Substitutions in a minibinder against an AraC family regulator

A glutamate on a β-strand, a charge amid aromatic and aliphatic side chains, was the most distinctive residue of the site studied here. The target was an AraC family transcriptional regulator from Paenibacillus contaminans, possibly a single domain of it, and the binder was a helical minibinder of 87 residues. All structures were predicted, and every effect came from comparing computed interfaces, not from measurement.

Target sequence: METENLLPKILEIEARRVVGLGNIGKEHVNIAEVWPSFFSRIHEIRGRKNELETIGAMKLNDFGYLACVEVDELKDVPDGMFSFEIPKGKYVLLTHKGPLSKIGETFDKLMNWIKANNFEESNIVTVEVYDHRFKGEDEDSEFDSYIELKQINS

Starting binder: MEERFSEKEMAAFMILRLMPYLIRLAKRFRDNEPIREAIKENINQSIEVLRREFPKLSPEAKRAFRAFLKNADEFDEIVEVFERARR

Predicted starting complex, target first:
Amino acid sequence: METENLLPKILEIEARRVVGLGNIGKEHVNIAEVWPSFFSRIHEIRGRKNELETIGAMKLNDFGYLACVEVDELKDVPDGMFSFEIPKGKYVLLTHKGPLSKIGETFDKLMNWIKANNFEESNIVTVEVYDHRFKGEDEDSEFDSYIELKQINS
Amino acid sequence: MEERFSEKEMAAFMILRLMPYLIRLAKRFRDNEPIREAIKENINQSIEVLRREFPKLSPEAKRAFRAFLKNADEFDEIVEVFERARR
Repeated sequence: METENLLPKILEIEARRVVGLGNIGKEHVNIAEVWPSFFSRIHEIRGRKNELETIGAMKLNDFGYLACVEVDELKDVPDGMFSFEIPKGKYVLLTHKGPLSKIGETFDKLMNWIKANNFEESNIVTVEVYDHRFKGEDEDSEFDSYIELKQINS
Repeated sequence: MEERFSEKEMAAFMILRLMPYLIRLAKRFRDNEPIREAIKENINQSIEVLRREFPKLSPEAKRAFRAFLKNADEFDEIVEVFERARR
């Protein structure tokens, strides 16, 4: 009877402005360096909406990744960093609860749900939000995954 | 304000998070050599960073790394998949 955080929820979300390192939806992102480099430079970013929150942004089925934070306004973006607007729209939210090493199971659930509901899988923004709830391998660890929902053209 | 994990530990967790993503993309792009090779290089560099940094990780981050390796039968499978895709 424990089904907390296991059921997908559909939400309407306003556009979110983010600034970070990497390159979403593009080849030649050095994954091993993205987060270390980002943390070393995160202090350069002004106007963060939530200083306790970091974001991983990617496209569902494209190579590329952005380690980023949400900002109030897109101005004074540090050299070598990128701005990105997470689009306004419908998203499916599934909170990963439990050890990070089990993330594959959470992602598989989301992918199966998207397929079963006939949503697009190409050029789809995926966002993962990390805050104080993230505890690595603890059973109580949580972080939020959002996948953009777009209708299949038919 | 005080975070549970250092920045290095968080970076290690994020690299570990991205391994399943990279594996899935390697399978998707197996017939696109430039992208496949870029993904393969990223996986190899990530594993090397994690191996090099392992002695410096906190006990919790070490447990996460070990658990990831144990739960991912495909650690050796990752290498094997790329070797097979090369043919």

The binder's first helix made most of the modelled contacts. Its second helix lay by the target loops carrying Ile31 and Phe63, and its third by target Ser101 and Glu137. At each step a script made one or more substitutions in the parent, meaning the best design up to that point.

Step 1, E3P/L22F, scored about level with the parent and was not kept. Binder position 3, in a loop, had no lasting contact as either glutamate or proline. In the first helix, Leu22 had rested against target Ile31 and Phe63, whereas phenylalanine met only Ile31. Binder Tyr21 also lost its hydrogen bond to the backbone of target Gly64, at no evident net cost.

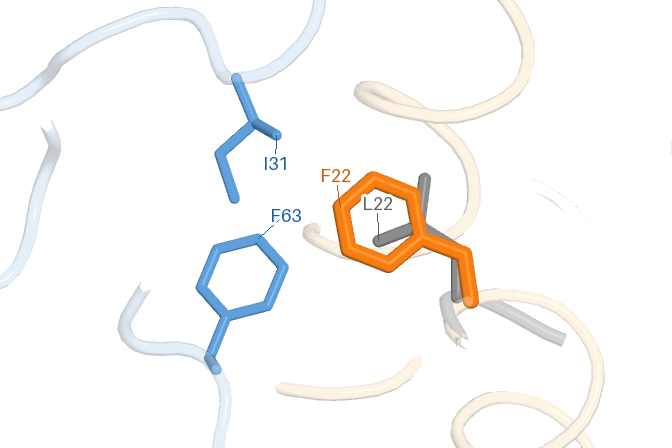
L22F is shown with the old side chain in gray, the new one in orange, and target Ile31 and Phe63 in blue. Each close-up shows one of several predicted models, with close polar atoms joined by dashes; the discussion ignores those that don't recur across predictions.

Step 2, M10N, gave a large predicted loss. Met10 in the first helix had lain against target Phe39 and Phe134, and the shorter, polar asparagine held neither. The pose shifted: binder Phe5 left the target loop from Phe134 to Gly136, and binder Arg17 gained a salt bridge to target Glu137. The aromatic rings probably needed a flexible, nonpolar partner long enough to reach both.

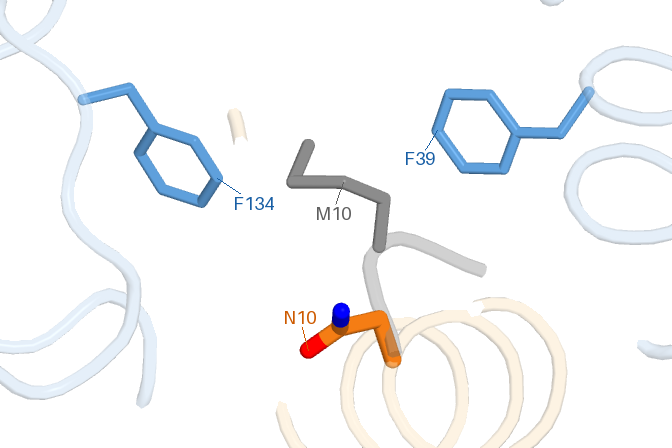
M10N is shown beside target Phe39 and Phe134.

Step 3, A38E, scored far below the parent. Ala38 in the second helix had only grazed target Phe63, and with glutamate there the binder could not be placed reliably. A larger, charged group may have been hard to fit beside that ring, but there were no dependable new contacts to confirm this.

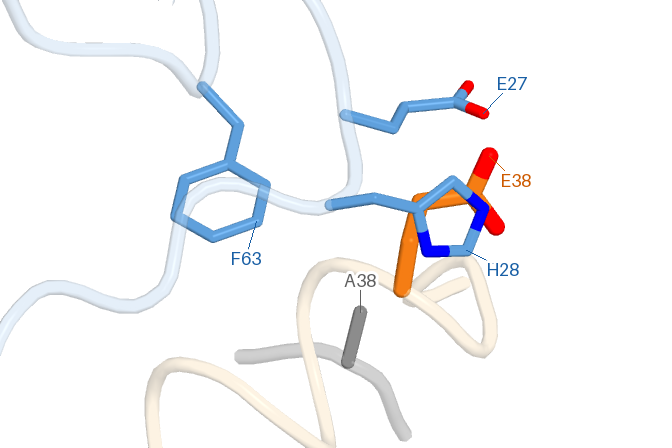
The A38E variant is laid onto the parent's pose, near target Glu27, His28 and Phe63.

Step 4, P20V, was expected to help, and the variant became the parent. Pro20 in the first helix had scarcely reached target Ile103, while valine settled against it. Nearby, binder Tyr21 gained a hydrogen bond to the backbone of target Asn61, and binder Arg24 met target Gly104, although binder Phe5 and Met14 slipped off target Phe134. Valine plausibly improved the hydrophobic fit, and it may also have steadied the helix by supplying the backbone NH that proline lacks.

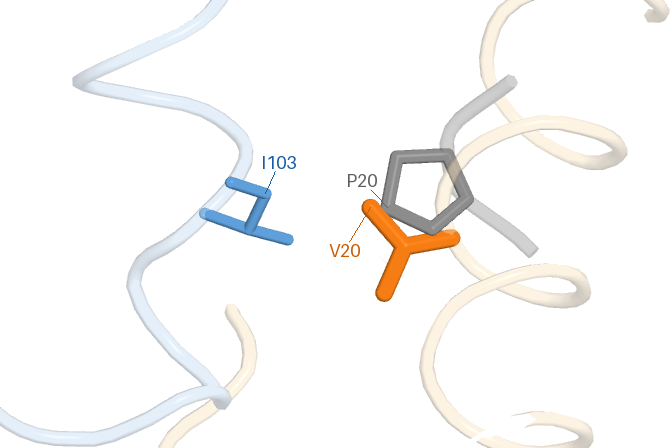
P20V is shown next to target Ile103.

Step 5, M10Y/A11G, brought a large predicted loss. Tyrosine at binder position 10 kept methionine's contact with target Phe39 but not with Phe134. Binder Ala11 had nestled against target Trp35, Pro36 and Phe39, which glycine only brushed. The salt bridge from binder Arg4 to target Asp138 also disappeared, and new hydrogen bonds to target Glu128 and Tyr130 did not compensate. The rigid ring, the missing methyl group or glycine's tendency to loosen a helix could each have contributed.

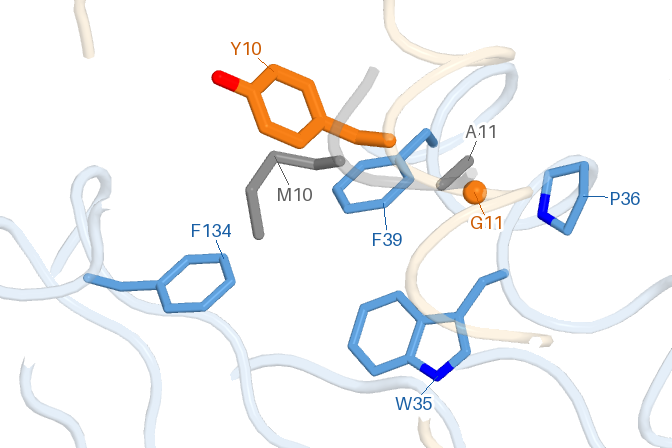
M10Y/A11G is shown with target Trp35, Pro36, Phe39 and Phe134.

In step 6, M14I scored far below the parent. Both side chains, in the binder's first helix, touched target Trp35 and Tyr130, so the immediate partners did not explain the result. Elsewhere, binder Phe5 lost target Lys135 and Gly136, and binder Phe13 lost target Leu100. Isoleucine branches close to the backbone and may have changed how the helix sat against the target.

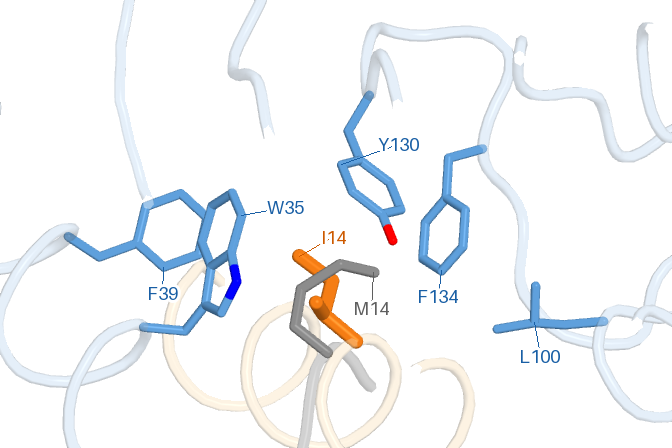
M14I is shown among target Trp35, Phe39, Leu100, Tyr130 and Phe134.

Step 7, A11G/F13W, was expected to hurt. Glycine again gave up alanine's close fit against target Trp35, Pro36 and Phe39. Tryptophan at binder position 13 retained phenylalanine's contacts with target Leu100, Phe134 and Gly136 and added Glu137, but farther along the helix Tyr21 and Arg28 let go of target Asn61. Both variants containing Gly11 had fared poorly, which cast suspicion on it without isolating its effect.

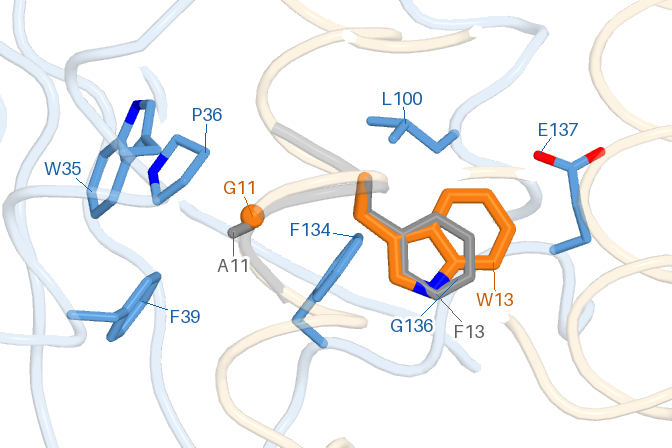
A11G/F13W is shown with target residues including Trp35, Phe39, Leu100, Phe134 and Glu137.

Step 8, F13H, produced a large predicted loss. Histidine in the first helix still reached target Leu100 and Gly136 but lost phenylalanine's contact with target Phe134. The backbone hydrogen bond between binder Asn71 and target Lys102 went too. A smaller, more polar ring was probably a poor match for this hydrophobic patch.

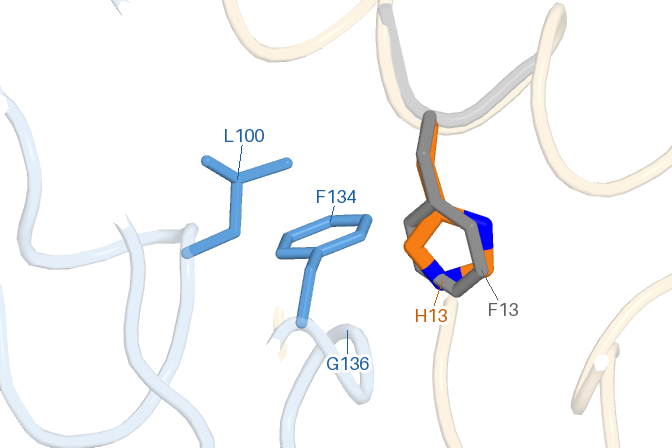
F13H is shown beside target Leu100, Phe134 and Gly136.

Step 9, E7D, made no appreciable predicted difference, and the parent stayed. Aspartate in the first helix leaned on target Phe39 as glutamate had, while binder Phe13 lost touch with target Gly136. With the charge preserved, a shorter side chain appeared to be tolerated.

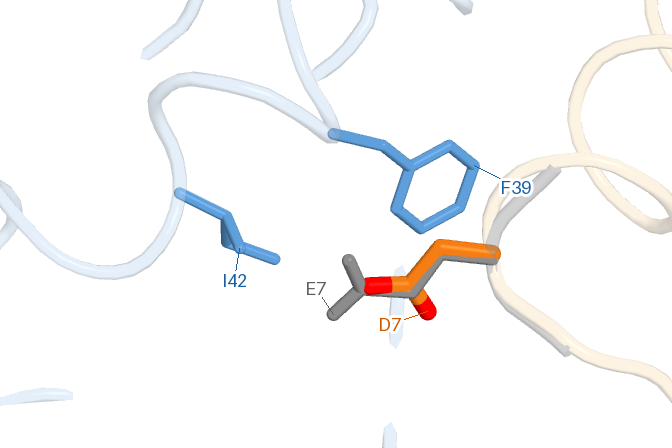
E7D is shown near target Phe39 and Ile42.

In step 10, R17L was expected to hurt badly. Arg17 in the first helix had run along target Leu100 and Ile103 and ended in a salt bridge with Glu128, the target's strand glutamate. Leucine kept the nonpolar contacts and added target Tyr130 and Phe143, but could not pair with the charge. The extra hydrophobic contact apparently did not make up for leaving that carboxylate without its partner.

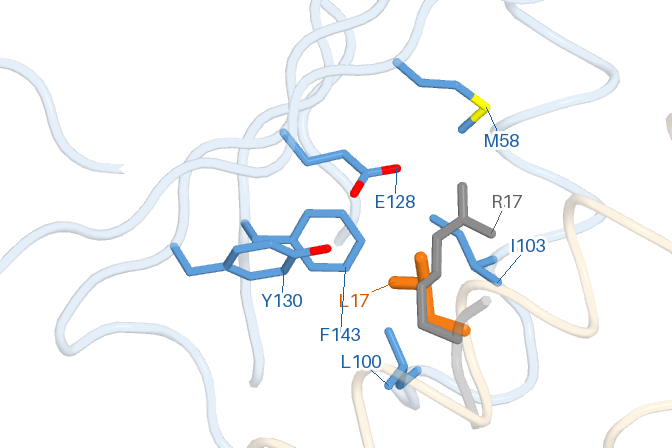
R17L is shown among target Met58, Leu100, Ile103, Glu128, Tyr130 and Phe143.

Step 11, F68Q, scored far below the parent. Phe68 in the third helix had covered target Leu100, Ser101 and Glu137, and the glutamine variant yielded no trustworthy arrangement of the complex. This suggested that the ring helped seat the third helix in a way a flexible amide could not.

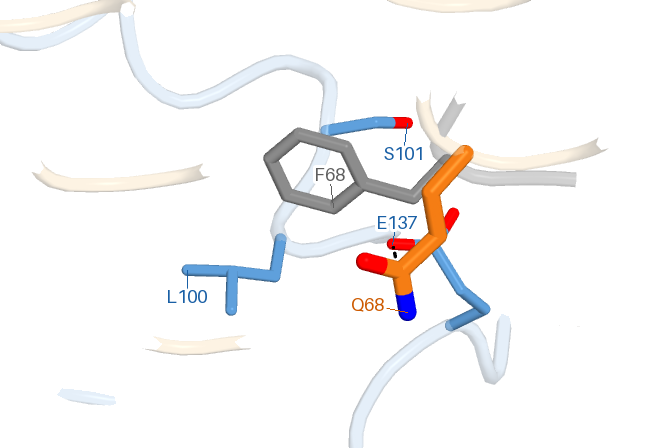
F68Q is shown with target Leu100, Ser101 and Glu137.

Step 12, F68Y, led to a large predicted loss. Tyrosine adds only a hydroxyl group, yet it kept none of binder Phe68's contacts with target Leu100, Ser101 and Glu137, and found no stable replacement. There may have been no room for the hydroxyl, or no partner to offset the cost of burying it.

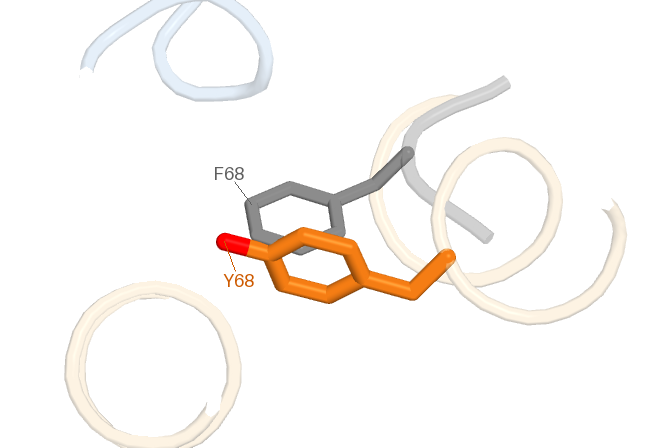
F68Y is shown with the old binder laid onto the new pose and no target residue close enough to draw.

Step 13, L22F/A72S, gave a predicted gain, and both substitutions were carried forward. In this parent, binder Leu22 had touched only target Ile31, whereas phenylalanine spanned target Val29, Ile31 and Phe63. In a binder loop, Ala72 had rested on target Ser101, which serine merely skimmed. Binder Ile15 and Asn42 gained contacts with target Ala32 and Ile31, respectively, while polar links to target Asn30 and Glu33 were lost. The ring's broader hydrophobic contact was a tempting explanation, but L22F had brought no gain alongside E3P in the starting design, so the credit belonged to the pair in this background.

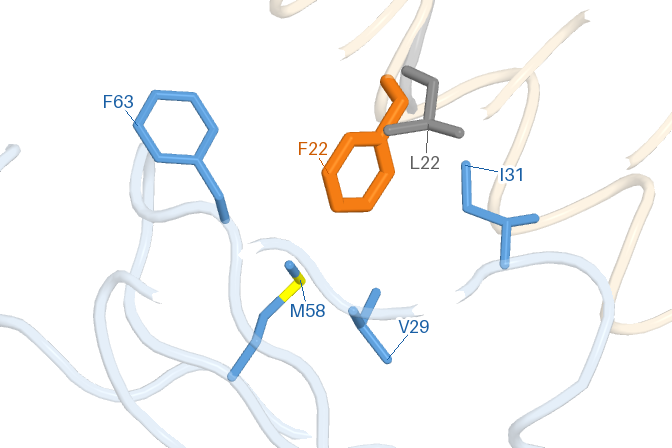
L22F is shown among target Val29, Ile31, Met58 and Phe63.

Step 14, E7F/Q45D, scored far below the new parent. Phenylalanine at binder position 7 kept target Phe39 and added Ile42, while position 45 in the second helix stayed at the fringe of target Asn30 and Ala32. Farther away, binder Tyr21, Leu25 and Arg28 all lost contacts with target Asn61. Added bulk at one end of the first helix may have disturbed the other end, though a cost from the new aspartate could not be excluded.

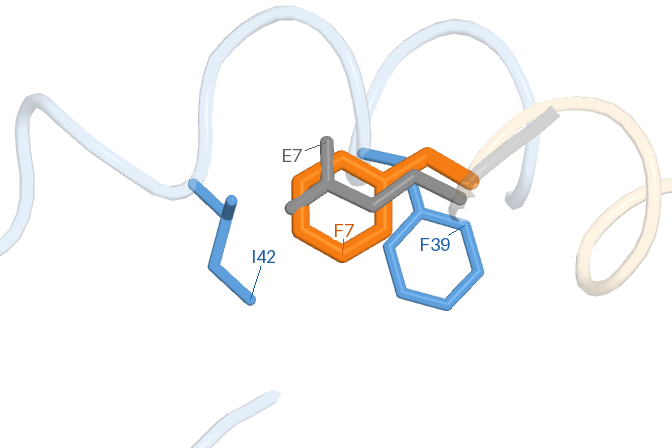
E7F is shown beside target Phe39 and Ile42.

Step 15, R17D/E60K, was a predicted loss. Aspartate at binder position 17 replaced the salt bridge to target Glu128 with a nearby like charge and lost target Ile103, though it kept Leu100 and formed a hydrogen bond to Tyr130. Position 60 in the third helix had no persistent contact before or after, which made position 17 the likelier cause. As with leucine, the missing salt bridge fitted the result. The drop was milder here, perhaps owing to the new hydrogen bond, the accompanying lysine or the different parent.

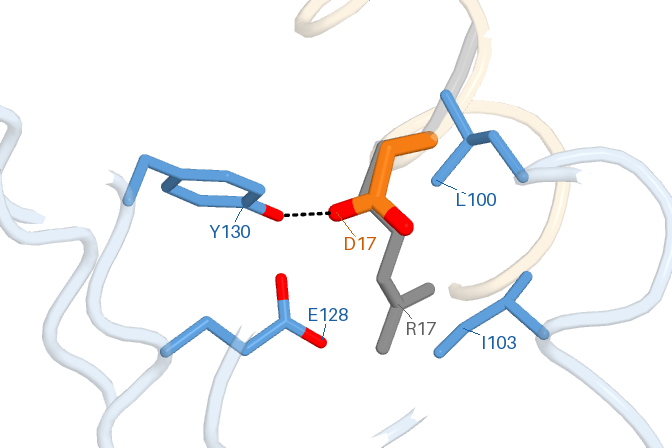
R17D is shown with target Leu100, Ile103, Glu128 and Tyr130.

In step 16, V49F/F68K was expected to hurt severely. Val49 in the second helix had touched target Ala32, and binder Phe68 had lain over target Leu100, Ser101 and Glu137. The variant's placement was too uncertain to read new contacts. The earlier replacements of Phe68 suggested that losing it could have been enough, so the effect of a larger residue at position 49 remained unknown.

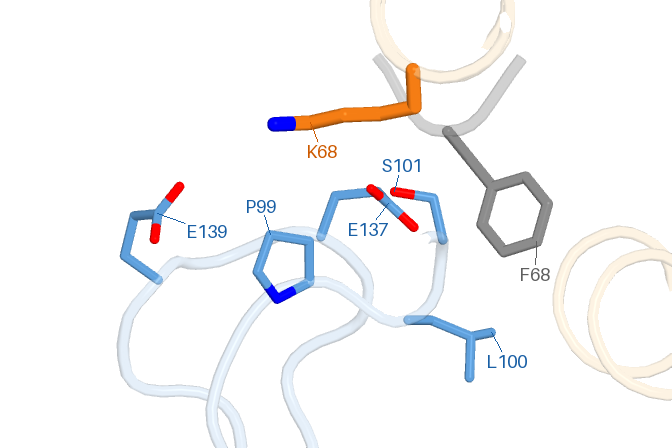
F68K is shown near target Pro99, Leu100, Ser101, Glu137 and Glu139.

Step 17 made M14I in the parent that now carried Phe22 and Ser72, and it scored far below that parent. Binder Met14 had reached target Trp35, Tyr130 and Phe134, and isoleucine lost Phe134. Along the same helix, Phe13, Phe22 and Leu25 parted from target Gly136, Val29 and Phe63, respectively. A similar result in two backgrounds strengthened the inference that this aromatic cluster suited methionine's flexible, unbranched chain, and that hydrophobicity alone was not sufficient.

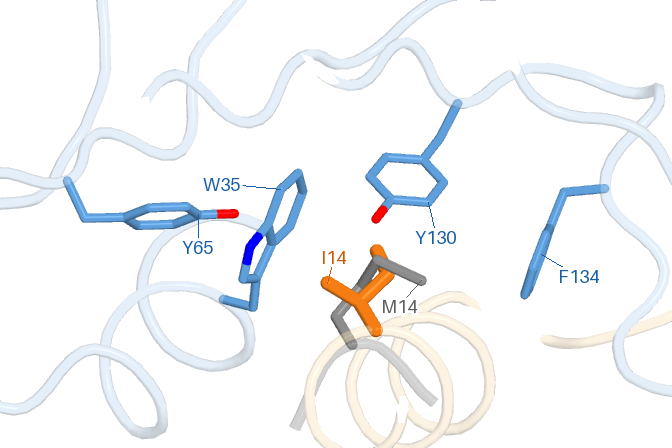
M14I is shown among target Trp35, Tyr65, Tyr130 and Phe134.

Step 18, L18Y/F22V, came out as a large predicted loss. Tyrosine in the first helix kept Leu18's contacts with target Ile31 and Tyr65 and added a hydrogen bond to the backbone of target Phe63. Valine, however, held none of Phe22's contacts with target Val29, Ile31 and Phe63, and binder Asn42 lost its hydrogen bond to the backbone of target Ile31. Uncovering that hydrophobic patch was a plausible cause, as was crowding by the tyrosine, and the two could not be separated.

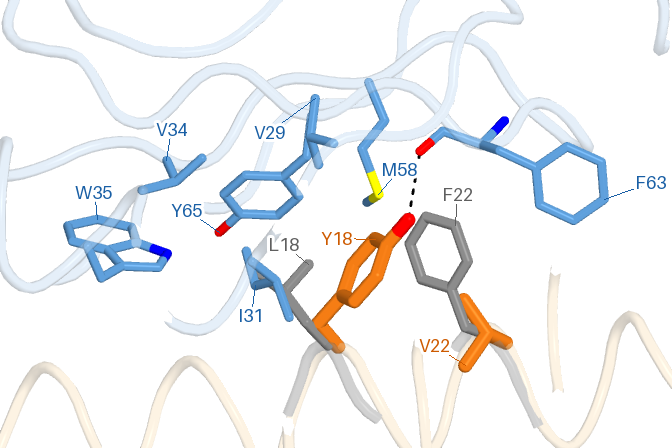
L18Y/F22V is shown with target residues including Val29, Ile31, Phe63 and Tyr65.

The best design overall was the one from step 13, carrying P20V/L22F/A72S. It scored far above the starting binder, and its interface was predicted with confidence.

Final binder: MEERFSEKEMAAFMILRLMVYFIRLAKRFRDNEPIREAIKENINQSIEVLRREFPKLSPEAKRAFRAFLKNSDEFDEIVEVFERARR

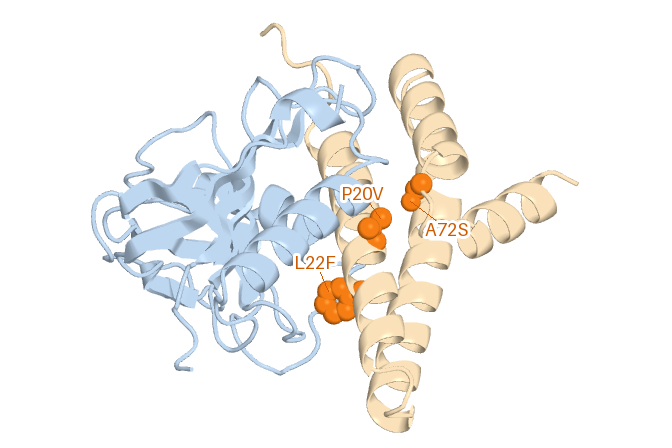
The whole final complex is shown with the target in pale blue, the binder in pale orange and the side chains of P20V/L22F/A72S as orange spheres.

For this target, the predictions favored a mostly hydrophobic first helix with a well-placed positive charge, Arg17, reaching past target Leu100 and Ile103 to pair with Glu128. Against the target's Trp35, Phe39, Tyr130 and Phe134, they favored flexible methionines at binder positions 10 and 14, phenylalanine at 13 and, less certainly, alanine at 11. Valine was preferred to proline at binder position 20, opposite target Ile103. Binder Leu18 and Phe22 appeared to suit the patch around target Ile31, although that evidence, like the evidence for binder Ser72, came only from paired substitutions. On the third helix, position 68 called for phenylalanine, with even tyrosine disfavored.

The predictions argued against polar replacements at binder positions 10, 13 and 68, β-branching at 14, loss of the positive charge at 17, and glutamate in place of the small Ala38. New contacts alone were a poor guide, since several variants gained them and still scored below the parent. The favored designs extended the nonpolar fit while preserving the salt bridge to target Glu128 and the cover over the target's aromatic rings.